# Shaping a minibinder against a GntR family regulator

The target was a GntR family transcriptional regulator from Bacillales: MVKSKVLDNPLPIQIAELLLYRIFSGELVQGQRLKESEIAQELQVSHAPVREAFYILQKDNILERLPRRGVTVRTISDEELNDYIEILVVLLRKAVKDCEDKWNADVHDEFERRVKILQIYHDKMQILNYITSAEDLLRLFFEASKNTASVRFYSQIAMITKVAAQTKWTPNKINQYHQSLRKFIKSIEELNFELAIEEITETTFSSFLPS

The starting design was a 75-residue minibinder: PSELKEKANRFKAFLREKGLKNEIVATFVIEEAVEEYDVFGMSFEEFADDYLEAAEKQGNEDGLRLMREFLEELR

Structure prediction before any mutation:
């Protein structure tokens, strides 16, 4: 049985997740200034957990403090995004490779469950939920690899690439991404990890290229 | 929508009606958790049990009271 982690999170982390979702959904845009007092007033919480949430998001490179502007949502350039994609490919190739010797029935069942979730959100064209479900599917390989450092680095990169996907992906691009991701999924279903590595590499490098 | 999402929507409305101070954060947390539970085909009662456990662990007295009151109204 899977217990939801968000229910167990302390208030500062819950606020950070709320703000991240507002950024991810486009409610808070890149470059937008966030004022601690305004957020505390809106959420009807004290300033301290909001300040802690800001710190968490600054540490994750989502927010930044600028001298005269205060705390703002970071703006990521196409060049910086490409840099993140290059590192993400390295991490994904390693995670998928490391899973081959650790791939058991429990991991396979979880993989199938996350694939079903992904397909549901694709069929409904629920874009934000689709992006999240794709990230969750890829996260499985980091979790199954049992490399704590890789899970952490993936999580930091995924926060940025999810926002980029929400900002840049059209429905046509989502369909192209899904078609490519299905090739990776098929490779894993066939237990062909060598092919899976090449399929996820292509999928990830092409995720922000022009159609 | 599923029975889980329907009952979760009613619970969120109940929290708003009762004037919960941190209602915006609380409803966000409920939405996130319910999406996960809905994908796994879990019931509202399973969500409620986990919600109560988390509220007790965190010392969230309002969360405990309001979920219990809501469950009583569902009977």

The site combined the target's N-terminal stretch, including V6 and L7, with helical surfaces around L18, L43 and I117. The binder's second helix lay across these patches, while its third helix met the N-terminal stretch. All structures and outcomes were computed rather than measured, each effect coming from a comparison of predicted interfaces.

## Round 1: F28→M + F47→N + E53→S

This variant was predicted to bind much worse than the start. Binder F28 had rested against target E17, L18 and Y21, binder F47 had covered target L7, and binder E53 had formed a salt bridge with target K3. Losing both aromatic rings and a charge pair plausibly removed too much support, but the variant could not be placed reliably, and no single change could be blamed.

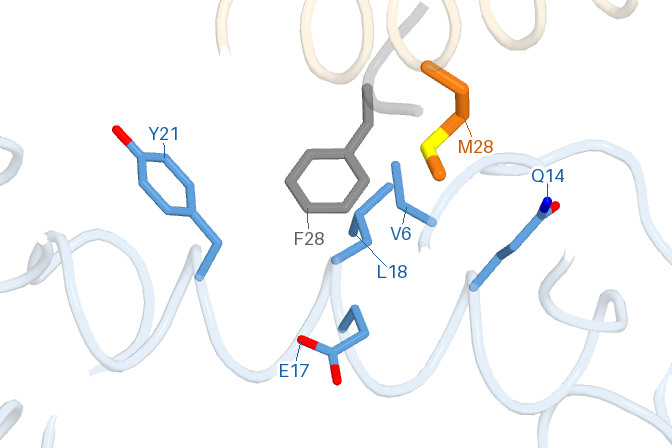
F28→M overlaid on the earlier pose near target V6, Q14, E17, L18 and Y21, with the old side chain gray, the new one orange and target residues blue. Only one of the repeated predictions is pictured each time, with dashes for its possible hydrogen bonds; the discussion ignores those that don't recur across predictions.

## Round 2: Y37→F + F47→W

The predicted effect was strongly negative. Binder Y37 had lain against target S4, and binder F47 against target L7. Both positions stayed aromatic, but one lost a hydroxyl and the other gained a larger ring. Either might have spoiled the fit; no dependable pose emerged to show how.

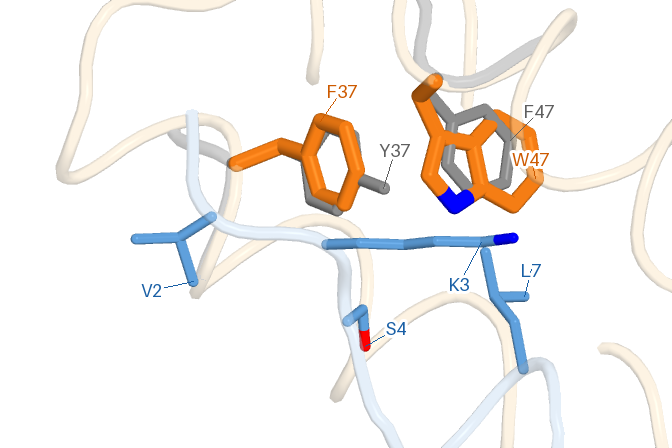
Y37→F + F47→W overlaid on the earlier pose near target V2, K3, S4 and L7.

## Round 3: I24→E + V25→I + E46→D

These changes were predicted to weaken binding. Binder I24 had packed against target E42 and L43. Glutamate there formed a salt bridge with target R22 but brought a like charge close to target E42, a repulsion that may have outweighed the gain. Binder I25 reached target L11 and I15 as well as L43, while position 46 had no lasting contact in either form.

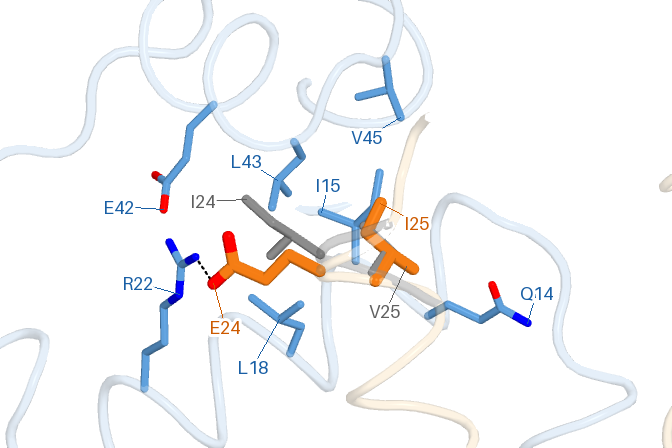
I24→E + V25→I among target I15, L18, R22, E42 and L43.

## Round 4: M42→L

Predicted binding was essentially unchanged, and the change was not kept. Methionine and leucine in this binder loop each only grazed target V2, so exchanging one hydrophobic side chain for another presumably mattered little.

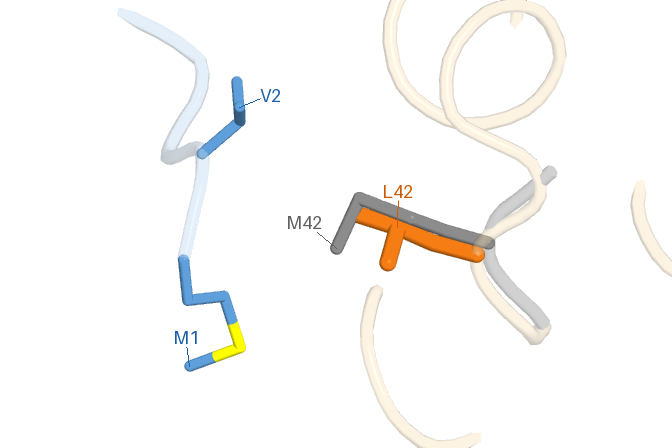
M42→L beside target M1 and V2.

## Round 5: I24→A + V25→I + Y37→S

The result was a poorer predicted binder. Binder A24 only brushed the target where isoleucine had packed, and binder S37 kept little of tyrosine's contact with target S4. Binder I25 shifted from target L43 to I15 and L18. New contacts arose with target Q44 and K5, but binder F47 left target L7. The smaller side chains probably gave up useful packing.

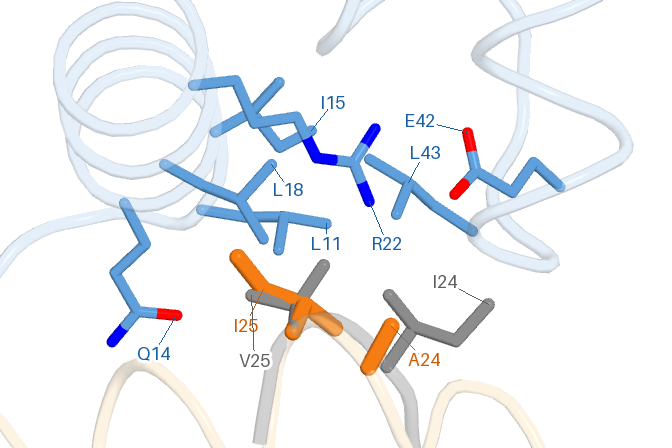
I24→A + V25→I among target I15, L18, R22, E42 and L43.

## Round 6: K5→E + I24→P + N60→D

This variant was predicted to bind about as well as the start, which remained the best design so far. Binder P24 kept contact with target L43 and traded target E42 for Q44, suggesting that proline's nonpolar ring could stand in for isoleucine. Binder positions 5 and 60 made no consistent target contact before or after.

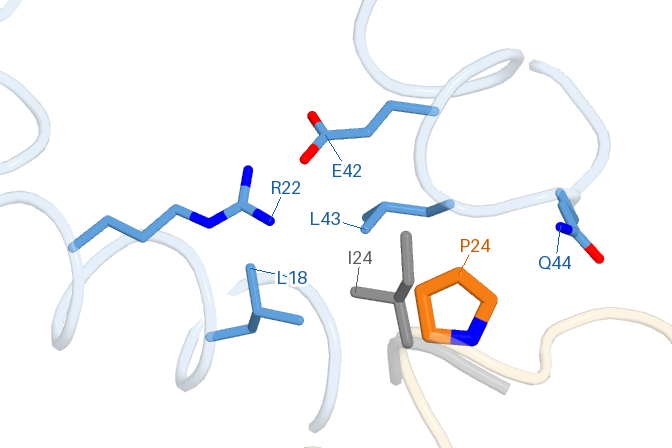
I24→P near target E42, L43 and Q44.

## Round 7: F28→Y + E36→D + F40→E

The predicted effect was negative. Binder Y28 kept the old ring contacts and added a hydrogen bond to the backbone of target E17. The shorter binder D36 still hydrogen-bonded to target S4 but no longer packed against it, and binder E40 retained target V2 while losing R113. The lost packing may have cost more than the new bond supplied.

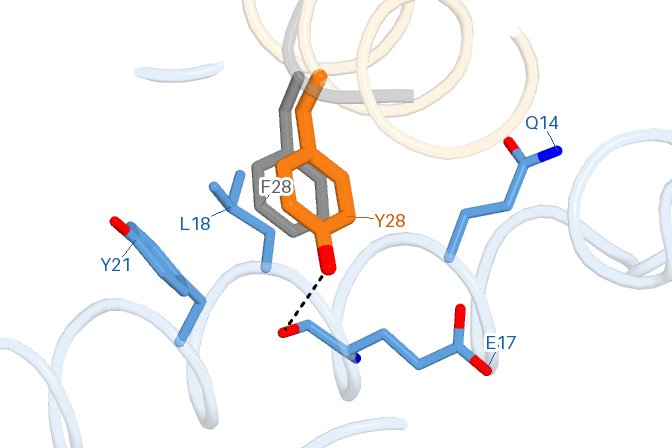
F28→Y beside target Q14, E17, L18 and Y21.

## Round 8: E32→Q + A33→L

Together these were predicted to weaken binding. Binder position 32 left target V6 and only skimmed target Y21. Binder L33 met target S4 as well as L7, alanine's old partner, but binder E36 lost its hydrogen bond to target S4, and binder Y37 and F47 lost their packing on target S4 and L7, respectively. The pattern suggested crowding.

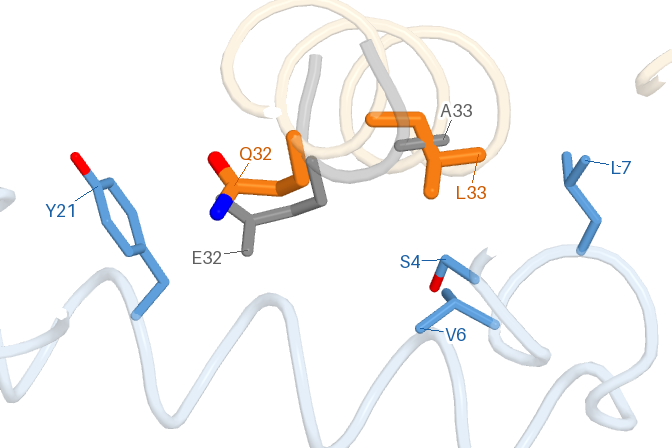
E32→Q + A33→L near target S4, V6, L7 and Y21.

## Round 9: E32→Q

Alone, this change was predicted to strengthen binding, giving a new best design so far. Binder Q32 lay against target V6 as glutamate had, and binder V39 gained contact with target I120. A neutral amide is generally cheaper to shield from water than a carboxylate, which may explain the gain beside a valine. The result also pointed to A33→L as the harmful change in round 8.

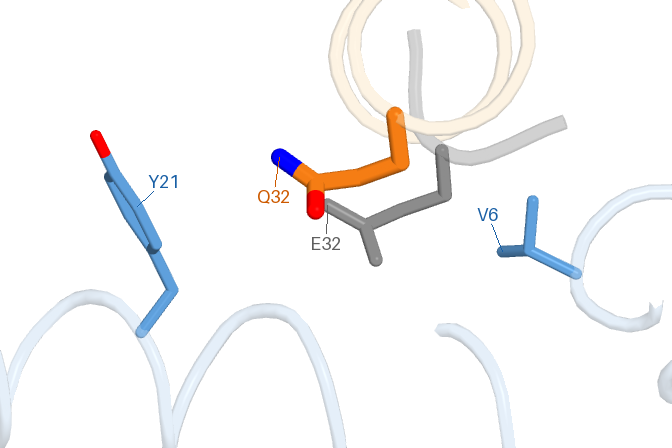
E32→Q beside target V6 and Y21.

## Round 10: F40→Q + M42→L + Q58→N

The variant was a better predicted binder, and all three changes were carried forward. Binder Q40 only lightly touched target V2, R113 and I117, where phenylalanine had packed, and binder L42 kept methionine's contact with target M1. The shorter binder N58 retained hydrogen bonds to the backbone of target D8 and N9 but lost that to L7.

These thinner contacts did not explain the gain. The binder may have settled better overall, since its E35, V39 and E46 picked up contacts with target Y121, I117 and M1, respectively.

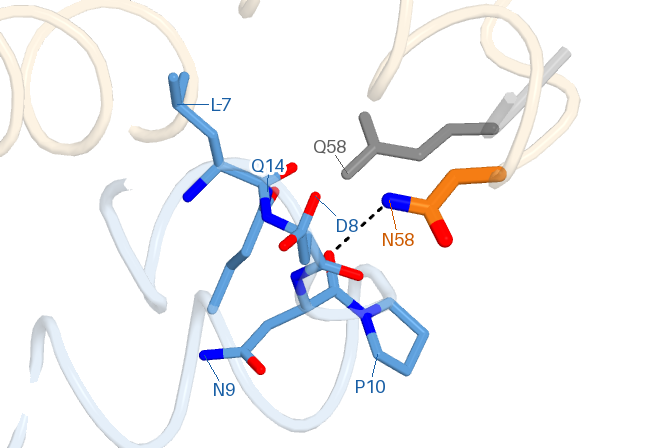
Q58→N near target L7, D8, N9 and P10.

## Round 11: K21→R + Q32→T

The predicted effect was roughly neutral, and neither change was kept. Binder R21, like the lysine before it, only brushed target Q44. Binder T32 packed against target V6, which glutamine by then touched only lightly, consistent with this position accepting another uncharged side chain.

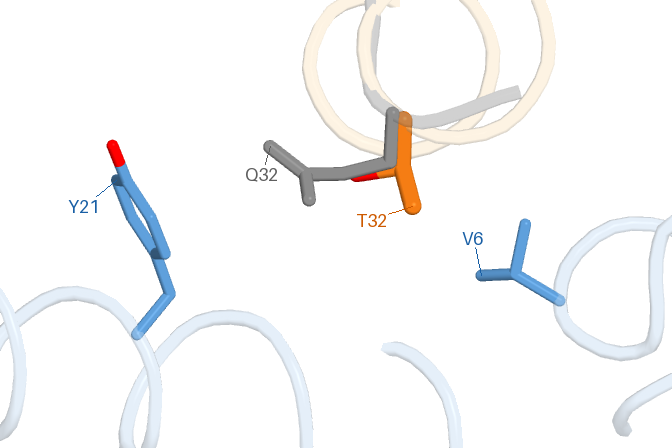
Q32→T beside target V6 and Y21.

## Round 12: L20→Q + Q40→L + E46→D

This variant was predicted to bind worse than the best design so far. Binder L40 packed more fully against target V2 and I117 than glutamine had. However, the shorter binder D46 lost target M1, and binder Q20 lost leucine's faint contact with target Q44. Added hydrophobic contact was evidently not enough, though the cause of the decline was not isolated.

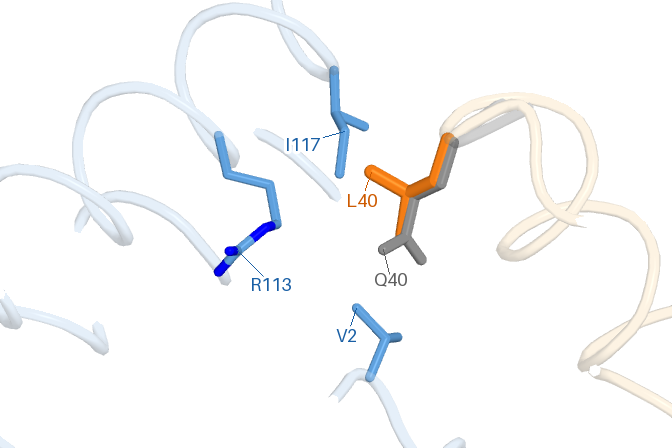
Q40→L near target V2, R113 and I117.

## Round 13: A54→G + A55→L

The pair was predicted to strengthen binding and was carried forward. Glycine loosened binder position 54's contact with target L7, while leucine brought position 55 just within reach of it. Elsewhere, binder V25 met target L11, binder Y37 hydrogen-bonded to the backbone of target S4, and binder K57 met target D8, although binder E46 left target M1. Redistributing bulk along the third helix may have let other residues seat better.

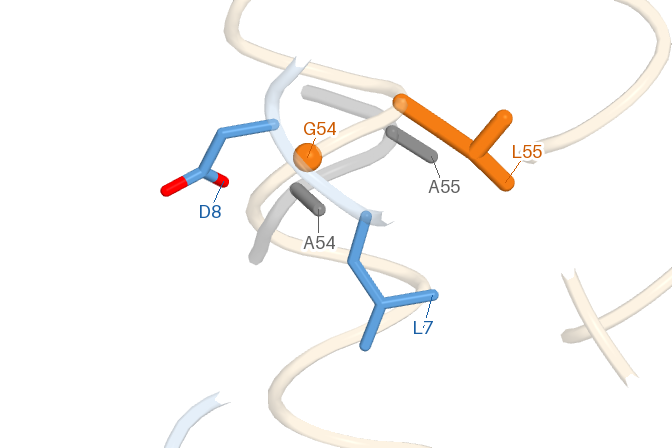
A54→G + A55→L beside target L7 and D8.

## Round 14: Q32→E + Q40→Y

These changes gave a poorer predicted binder. Binder Y40 kept the hydrogen bond that glutamine by then made to target R113, added another to target E110 and packed against target V2 and R113. Binder position 32 still only skimmed target V6 and Y21. Its restored charge was a plausible liability, given round 9, and binder V25 and V39 also lost contact with target L11 and Y121, respectively.

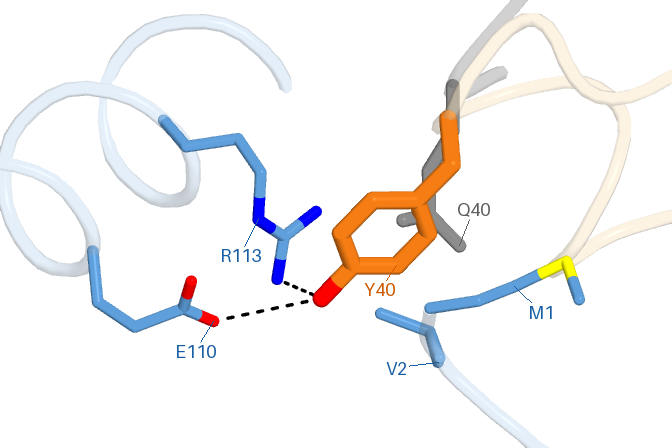
Q40→Y near target V2, E110 and R113.

## Round 15: N22→Y + V39→A

The predicted effect was negative. Binder V39 had nestled against target I117, I120 and Y121, whereas alanine scarcely reached I117, probably leaving this hydrophobic patch underfilled. Binder Y22, like asparagine, only grazed the target around L43 to V45. Binder Q40 also moved its hydrogen bond from target R113 to the backbone of target V2.

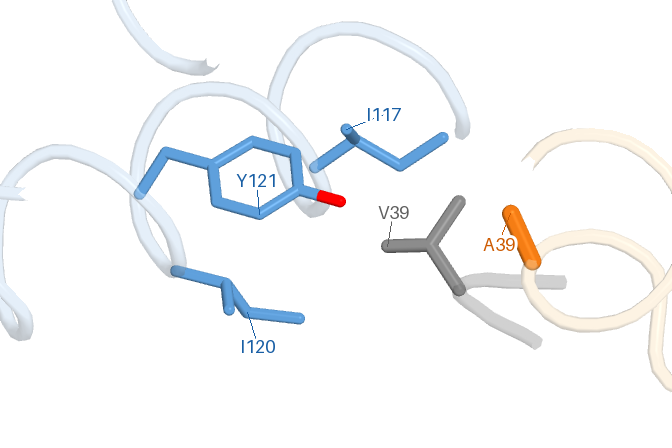
V39→A beside target I117, I120 and Y121.

## The final design

The overall best design came from round 13 and carried E32→Q + F40→Q + M42→L + A54→G + A55→L + Q58→N. It was predicted to bind much better than the start, with a confidently modelled interface.

Its sequence was: PSELKEKANRFKAFLREKGLKNEIVATFVIEQAVEEYDVQGLSFEEFADDYLEGLEKNGNEDGLRLMREFLEELR

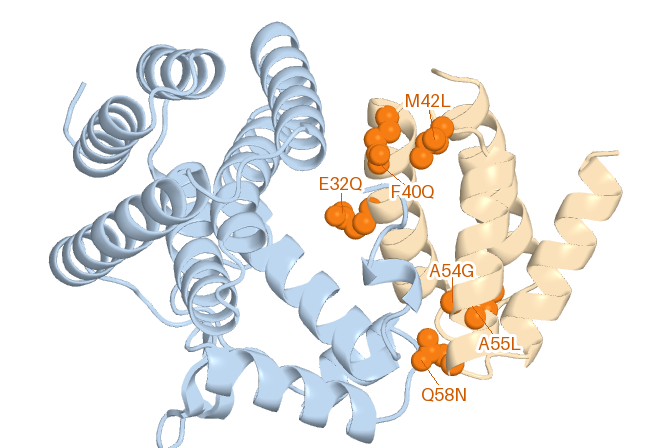
The whole final complex, with the target pale blue, the binder pale orange and side chains that differ from the start as orange spheres.

## What this target wants from a binder

The predictions favored a nonpolar face along the second helix: binder I24 and V25 on target L43, binder F28 on target L18 and Y21, and binder V39 on target I117, I120 and Y121. Binder V29, a small A33 and F47 surrounded target L7.

Polar contacts framed this packing. Binder E35, E36, Y37 and Q40 hydrogen-bonded to target Y121, S4, the S4 backbone and R113, respectively, and binder N58 to the backbone of target D8 and N9. Binder E53 and K57 formed salt bridges with target K3 and D8.

The clearest predicted preferences were for an uncharged side chain at binder position 32 and against added bulk at 33. Evidence from combined changes was less specific, but favored glutamine at 40, asparagine at 58, and glycine at 54 with leucine at 55. It argued against negative charge near target E42, shrinking binder positions 37 or 39, and replacing binder F28 or F47.